# Mutating an antibody Fv against the bacteriocin aureocin

The target is the bacteriocin aureocin, from an unclassified Streptomyces.

Target sequence: MLLHGNGLLRGALKLRLFSEEQEKMAWLKLAYALIKAGAKYGTKFSKWVWANKSTIMKWSSAGYTVAEIVLFIARAIGAA

Starting Fv, numbered sequentially along each chain: VH: EVQLVESGGGLVQPGGSLRLSCAASGYSLDFYMTNWVRQAPGKGLEWMGWIINPPGFTIYADSVKGRFTFSLDTSKSTAYLQMNSLRAEDTAVYYCARGSGGSDLLYWGQGTLVTVSS VL: DIQMTQSPSSLSASVGDRVTITCKASQNVGDDVAWYQQKPGKAPKALIYSASNLQSGVPYRFSGSGSGTDFTLTISSLQPEDFATYYCQQYSPTSFTFGQGTKVEIK

A model of the two together, with the target as the first chain:
Amino acid sequence: MLLHGNGLLRGALKLRLFSEEQEKMAWLKLAYALIKAGAKYGTKFSKWVWANKSTIMKWSSAGYTVAEIVLFIARAIGAA
Amino acid sequence: EVQLVESGGGLVQPGGSLRLSCAASGYSLDFYMTNWVRQAPGKGLEWMGWIINPPGFTIYADSVKGRFTFSLDTSKSTAYLQMNSLRAEDTAVYYCARGSGGSDLLYWGQGTLVTVSS
Amino acid sequence: DIQMTQSPSSLSASVGDRVTITCKASQNVGDDVAWYQQKPGKAPKALIYSASNLQSGVPYRFSGSGSGTDFTLTISSLQPEDFATYYCQQYSPTSFTFGQGTKVEIK
């Protein structure tokens, strides 16, 4: 594939930036859902969510529900 | 106790720049969303965006995107709002605010007035 | 952007009146709505979060209801200290929006 006027390269970069934005928004929505569902555990819970994106994303990718992840976090912070 | 105190407001000419500070006490800025909200004289509240760093996320309202930048200096427990290319419609009281753990805005500073006028 | 439309924009009421303020979201925001009270020259004060949950220290005469697009703040028996401007706010991820405000004045 010949790159003419950098059109194909620009298209591929634009798709990657769009995908990175989608991943950011998906994470932010998941974090909000967890913090809302775990509100009774206070700010210790919300800080743990923001500090542990990679762990939470692994649990989400493994198919755990928001409710299950809330319980995992509650145990991690010593509240359950 | 949680406290937020804004500072750095004043009179500035159109096209100018100004940096506001939000000094936080009673908590660490780390892993809390710090929101900026403004209110033009006699008008309602306008949400401008939020920053959380760590871990490093920022969202801007469309009205300020590109002209305003949020930053944090955790060693000084201070959030900053850098405003560039100021316009008359940016005249407002500027607040910083923090939620209880969700995205509601429980803690507010007293506000600092920015006047953009020639 | 999600718009929040408050009504009425202002109202006059007497001490003891039941006051109802509504807020309509331009799209479904679940229960991600908060309500604030603001007095002249002061920062807003949080009243309600998650549409219906009362913030600590807020008198029980304040209540919130609704989900999806239609939300209501009710003051069951208006007190002298309740004359203020009230704002709803949606906080459905990731951008937030305030309503235009409702000024509650003494009759």

Nothing here is measured in a lab: every structure and every outcome is a computed prediction.

Candidate 1. Heavy-chain P54D makes the modelled interaction much weaker. P54, in CDR-H2, has no steady contact with the target, and the mutant has no reliably predicted pose. Lost contacts therefore cannot explain the result, though the rigid proline may shape a loop whose other residues rest on target W50. The starting design remains the parent sequence.

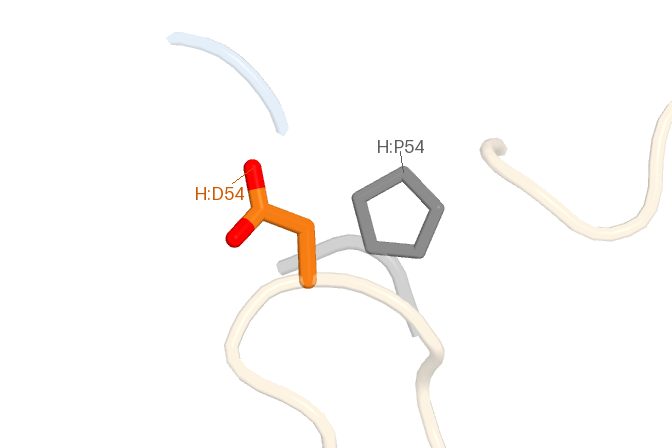
Heavy-chain P54D laid onto the earlier design's pose, with the old side chain gray, the new one orange, and no target residue (blue in these close-ups) near enough to draw. The close-ups each come from a single predicted structure, whose polar contacts are dashed; only those that persist from model to model count as bonds in the text.

Candidate 2. Heavy-chain F31M with light-chain T94F scores far below the parent sequence. In the parent, F31 of CDR-H1 lies against target K47, W50 and A51, while T94 of CDR-L3 fits against target M25 and L28. The mutant cannot be placed with confidence. Losing a flat ring at one site or adding bulk at the other could be responsible, and neither mutation is kept.

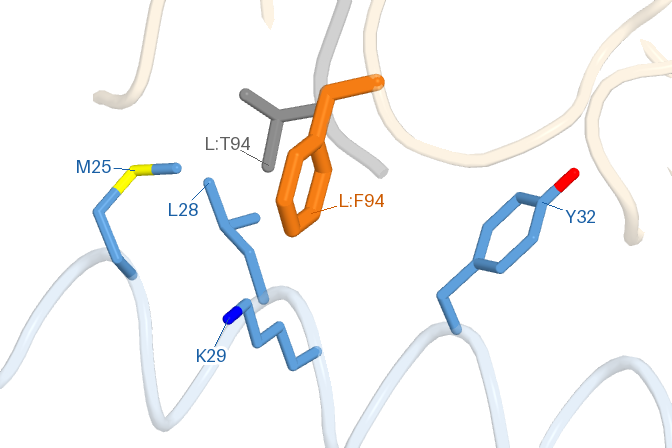
Light-chain T94F with target M25, L28, K29 and Y32.

Candidate 3. With heavy-chain G101A, predicted binding is improved. This CDR-H3 glycine only grazes target I35, T43 and S46, and the alanine only grazes I35. The contacts do not account for the gain, although alanine may steady the loop by restricting its backbone. G101A enters the parent sequence.

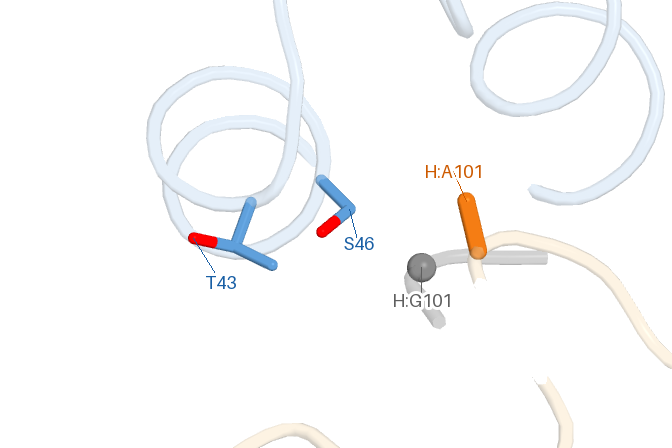
Heavy-chain G101A with target T43 and S46.

Candidate 4. Heavy-chain G56S ranks far lower than the parent sequence and is dropped. G56 makes no consistent target contact, yet the serine version has no trustworthy pose. Glycine can adopt backbone angles that other residues resist, and the CDR-H2 turn may depend on this.

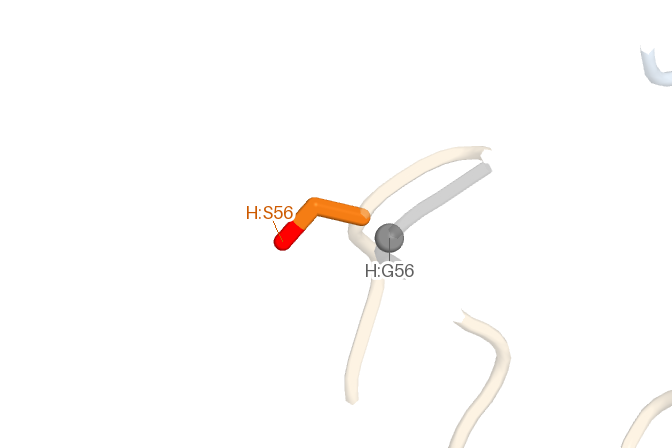
Heavy-chain G56S, with no target residue close enough to show.

Candidate 5. For heavy-chain F31R and F57I together, the predicted effect is strongly negative. F31 normally covers target K47, W50 and A51, and F57 in CDR-H2 covers target K24, W27, L28 and W50. No dependable pose emerges without them. Both rings suit tryptophans and the hydrocarbon stems of lysines, and arginine would bring a like charge toward K47, but the two mutations cannot be judged separately. Both are discarded.

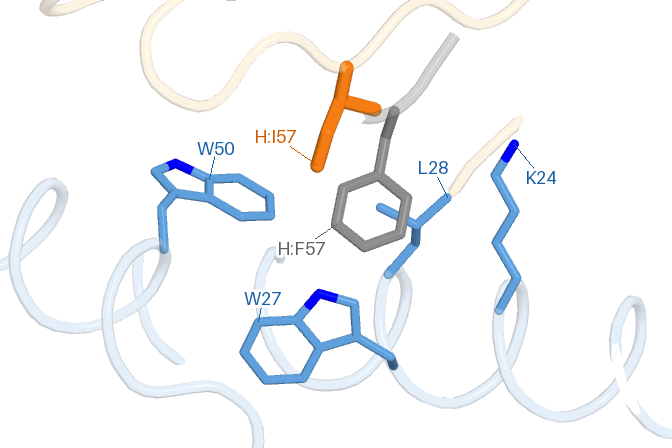
Heavy-chain F57I with target K24, W27, L28 and W50.

Candidate 6. Light-chain S50D reduces predicted binding. The CDR-L2 serine has no lasting target contact, whereas the aspartate forms a salt bridge with target K36. That looks attractive, but light-chain D31 and D32 already pair with this lysine, so another carboxylate here may cost more in repulsion and lost hydration than it returns. S50 stays.

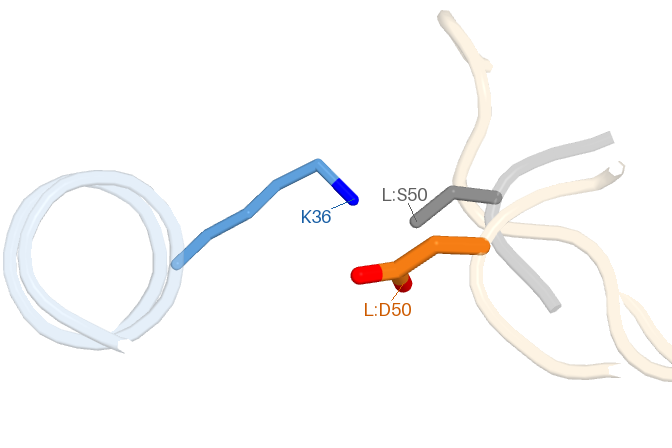
Light-chain S50D with target K36.

Candidate 7. Light-chain Y91R scores below the parent sequence. The tyrosine, in CDR-L3, lightly touches target Y32. The arginine instead lies against target E68 and forms a salt bridge with it, in a different binding pose. The new ion pair thus belongs to another arrangement, apparently a less favorable one, and Y91 is retained.

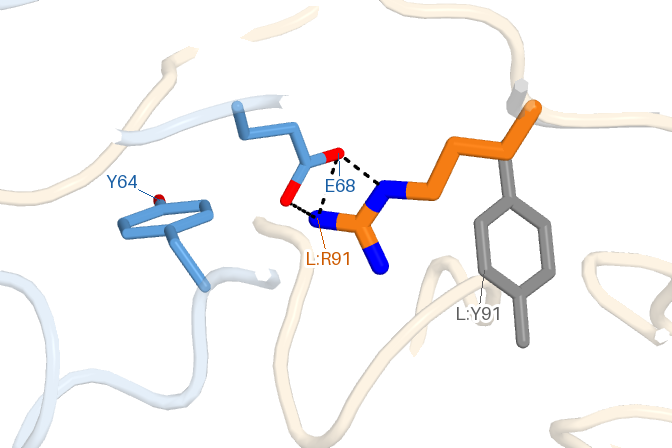
Light-chain Y91R, with the old binder laid onto the new pose, beside target Y64 and E68.

Candidate 8. The modelled interaction gets weaker with heavy-chain I52M. Both side chains rest on target W50 from CDR-H2. Elsewhere, heavy-chain A101 gains packing against target Y32 and I35, but heavy-chain F31 loses target A51 and heavy-chain I59 loses target L28. The longer, more flexible methionine may seat the antibody less well than branched isoleucine. The parent sequence is unchanged.

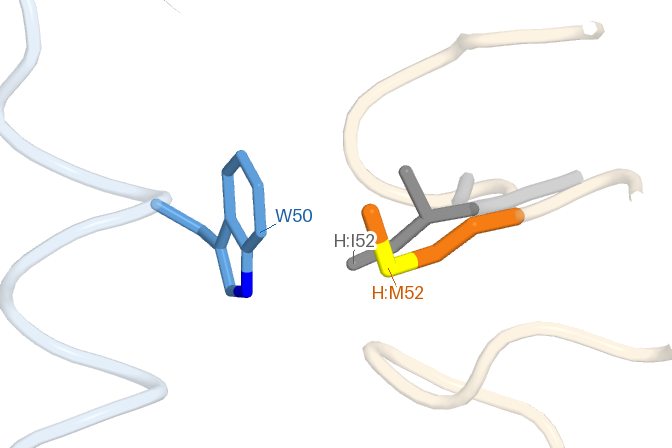
Heavy-chain I52M with target W50.

Candidate 9. Light-chain D32T combined with light-chain P93F ranks far lower. In the parent sequence, D32 of CDR-L1 forms a salt bridge with target K36, and P93 of CDR-L3 nestles against target K29 and Y32. The mutant's pose is too uncertain to interpret. It gives up both a complementary charge and a compact, rigid residue, and either loss might matter. Neither mutation goes forward.

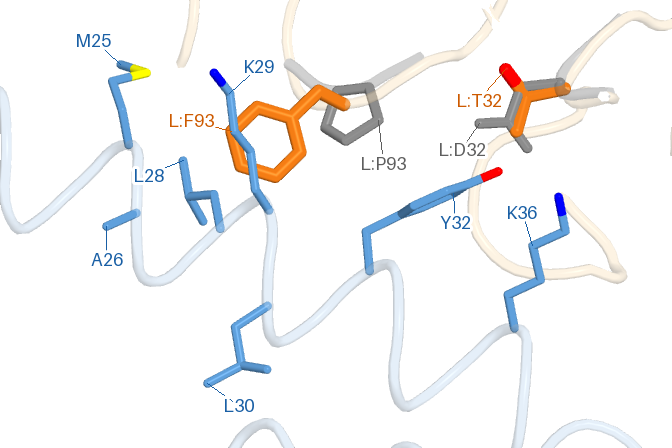
Light-chain P93F and D32T laid onto the earlier design's pose, with target M25, A26, L28, K29, L30, Y32 and K36.

Candidate 10. Heavy-chain A101Q with light-chain G30D scores above the parent sequence. Where alanine merely brushes target I35, glutamine packs against target G42 and hydrogen-bonds to its backbone, which a glycine leaves accessible. In CDR-L1, G30 has no steady contact, while D30 just reaches target K36. The glutamine's contacts are more substantial, but neither mutation is tested alone, so the gain belongs to the pair. Both are carried forward.

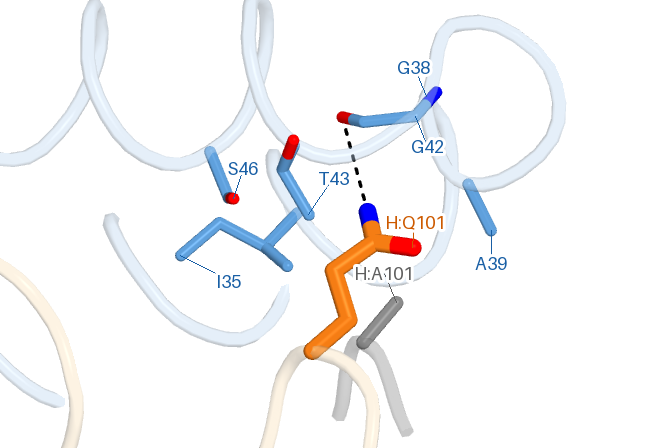
Heavy-chain A101Q with target I35, G38, A39, G42, T43 and S46.

Candidate 11. Heavy-chain M33D sharply reduces predicted binding. The CDR-H1 methionine lies against target W50, and no convincing pose is found with aspartate. A short, charged side chain is probably a poor match for these nonpolar surroundings. The parent sequence keeps M33.

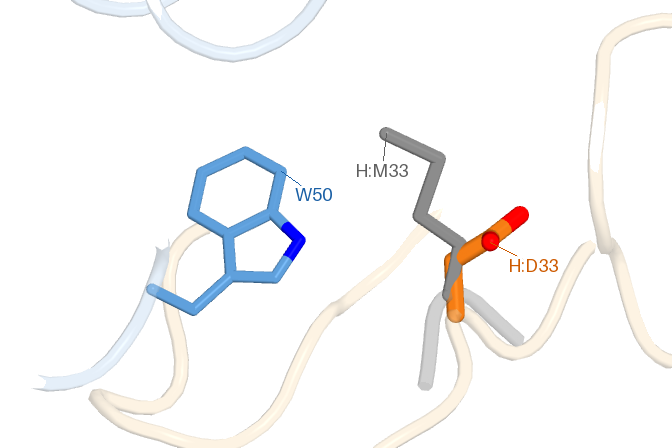
Heavy-chain M33D laid onto the earlier design's pose, with target W50.

Candidate 12. The predicted effect of heavy-chain I52N is large and negative. Isoleucine offers target W50 a hydrocarbon surface, whereas the similarly sized asparagine is polar and leaves the pose unresolved. Taken with I52M, this suggests that both shape and hydrophobicity count here. I52 stays.

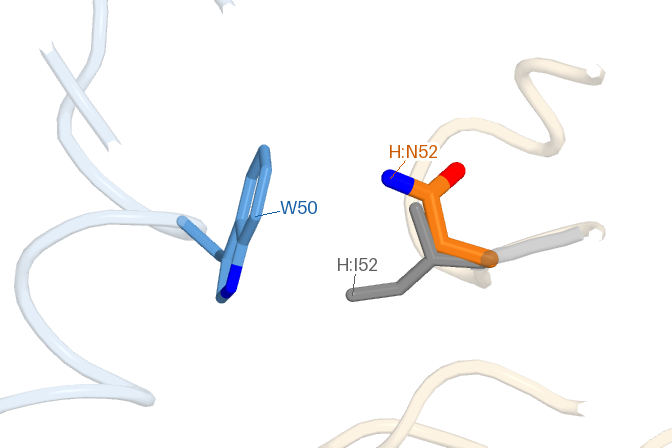
Heavy-chain I52N laid onto the earlier design's pose, with target W50.

Candidate 13. Light-chain T94Y ranks lower than the parent sequence and is set aside. Threonine contacts target M25 and L28. Tyrosine keeps L28, leaves M25 and reaches target Y32 and W50, while heavy-chain Y32 gains packing on target T43. The added contacts do not explain a decline. A large ring may simply fit this site poorly, which would also be consistent with T94F in candidate 2.

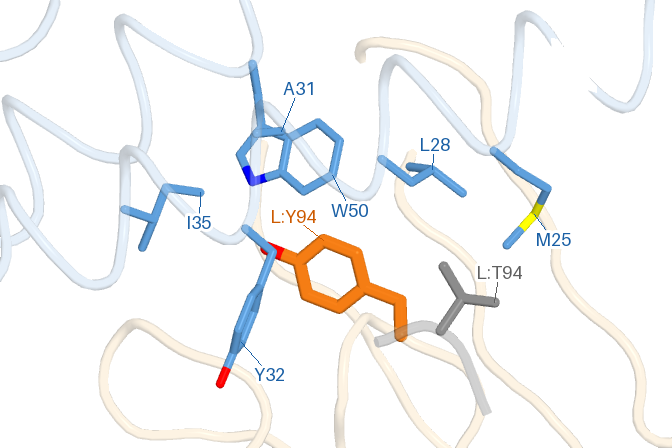
Light-chain T94Y with target M25, L28, A31, Y32, I35 and W50.

Candidate 14. With heavy-chain F31G and light-chain D32L, the modelled interaction gets far weaker. Glycine removes the ring that covers target K47, W50 and A51. Leucine cannot reproduce D32's salt bridge to target K36, or the hydrogen bond that D32 now makes while lying against target Y32. The model settles on no reliable pose, and the blame cannot be divided. Both mutations are dropped.

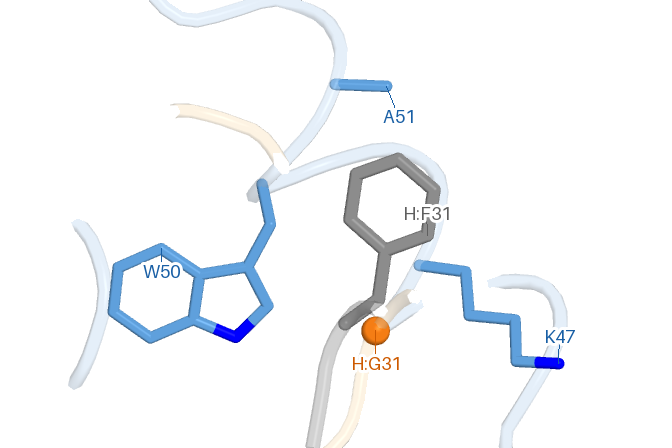
Heavy-chain F31G with target K47, W50 and A51.

Candidate 15. Heavy-chain S103F has a positive predicted effect. The CDR-H3 serine only skims target Y32, but phenylalanine packs against both target Y32 and W50. Heavy-chain Q101 also gains packing on target T43. The new ring plausibly fills open space beside the target's aromatic side chains and shields them from water. S103F joins the parent sequence.

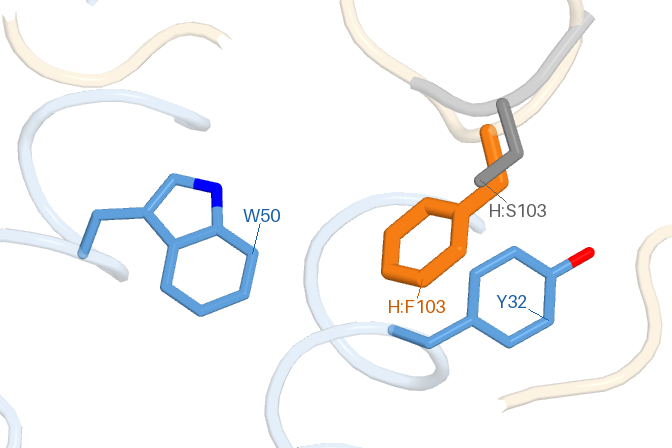
Heavy-chain S103F with target Y32 and W50.

Candidate 16. Heavy-chain M33D, now tried with F103 present, scores far below the parent sequence. M33 makes only glancing contact with target W50 here, and D33 makes no steady contact. Although heavy-chain F103 gains target I35, heavy-chain P55 and F57 lose target W50, and heavy-chain Y32 loses target K47. Methionine may therefore support the packing around it more than its own contact suggests, and it is retained.

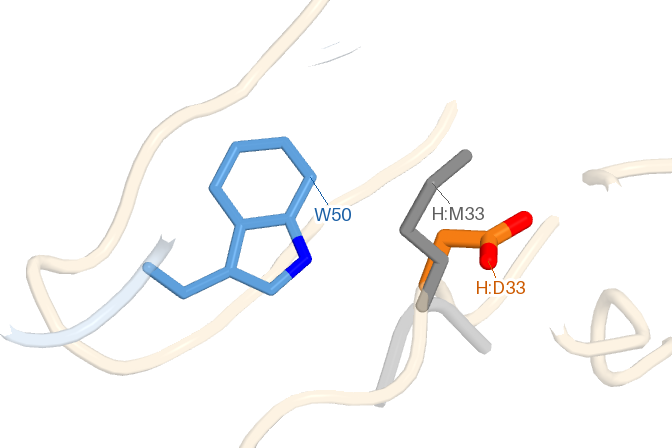
Heavy-chain M33D with target W50.

Candidate 17. When heavy-chain M33D is paired with light-chain S92D, predicted binding is greatly reduced. Position 33 again loses its light touch on target W50. In CDR-L3, D92 forms a salt bridge with target K29, where serine had no steady contact. Heavy-chain Q101 gains packing on target S46 but loses the hydrogen bonds it makes in the parent to the backbone of target A39 and T43. M33D alone is enough for a large drop, so the value of S92D remains unknown. Neither is kept.

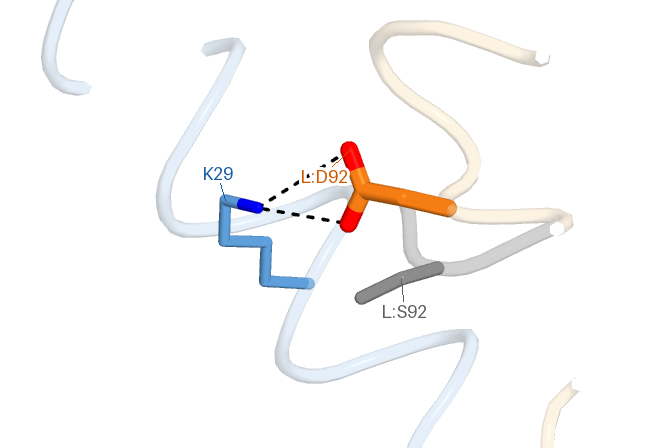
Light-chain S92D with target K29.

The best design overall is candidate 15, which carries heavy-chain G101Q and S103F and light-chain G30D. It ranks far higher than the starting design, and its interface is predicted with confidence.

Final sequence: VH: EVQLVESGGGLVQPGGSLRLSCAASGYSLDFYMTNWVRQAPGKGLEWMGWIINPPGFTIYADSVKGRFTFSLDTSKSTAYLQMNSLRAEDTAVYYCARGSQGFDLLYWGQGTLVTVSS VL: DIQMTQSPSSLSASVGDRVTITCKASQNVDDDVAWYQQKPGKAPKALIYSASNLQSGVPYRFSGSGSGTDFTLTISSLQPEDFATYYCQQYSPTSFTFGQGTKVEIK

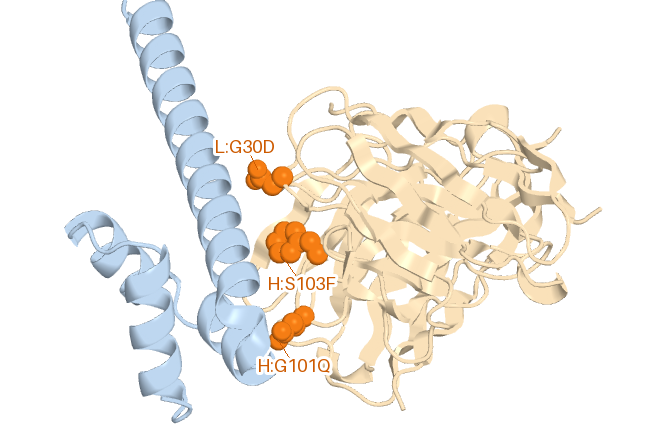
The whole final complex, with the target pale blue, the binder pale orange and the side chains that differ from the start as orange spheres.

For this target, the predictions favor aromatic and hydrophobic cover over a largely helical surface. Target W50 is central, meeting heavy-chain F31, I52, P55, F57 and F103, with the last also lying against target Y32. Position 52 does best with branched isoleucine, and position 103 with a ring in place of serine. Heavy-chain F57, W50 and I59 and the small light-chain T94 cover the patch around target L28, while light-chain Y91 and P93 pack against target Y32.

The favored polar groups have specific partners. Light-chain D31 and D32 pair with target K36, and the backbone of heavy-chain T58 hydrogen-bonds to target K24. Heavy-chain Q101 reaches the backbone of target A39 and T43, though its predicted benefit is seen only together with light-chain D30.

The predictions argue against aspartate at heavy-chain 33, asparagine or methionine at heavy-chain 52, a large ring at light-chain 94, and replacing heavy-chain P54 or G56, which probably shape their loop. Heavy-chain F31 and light-chain D32 also look worth keeping, although they are only ever changed alongside other residues. Finally, an extra salt bridge is not enough reason to accept a mutation: light-chain S50D and Y91R each make one, and each reduces predicted binding.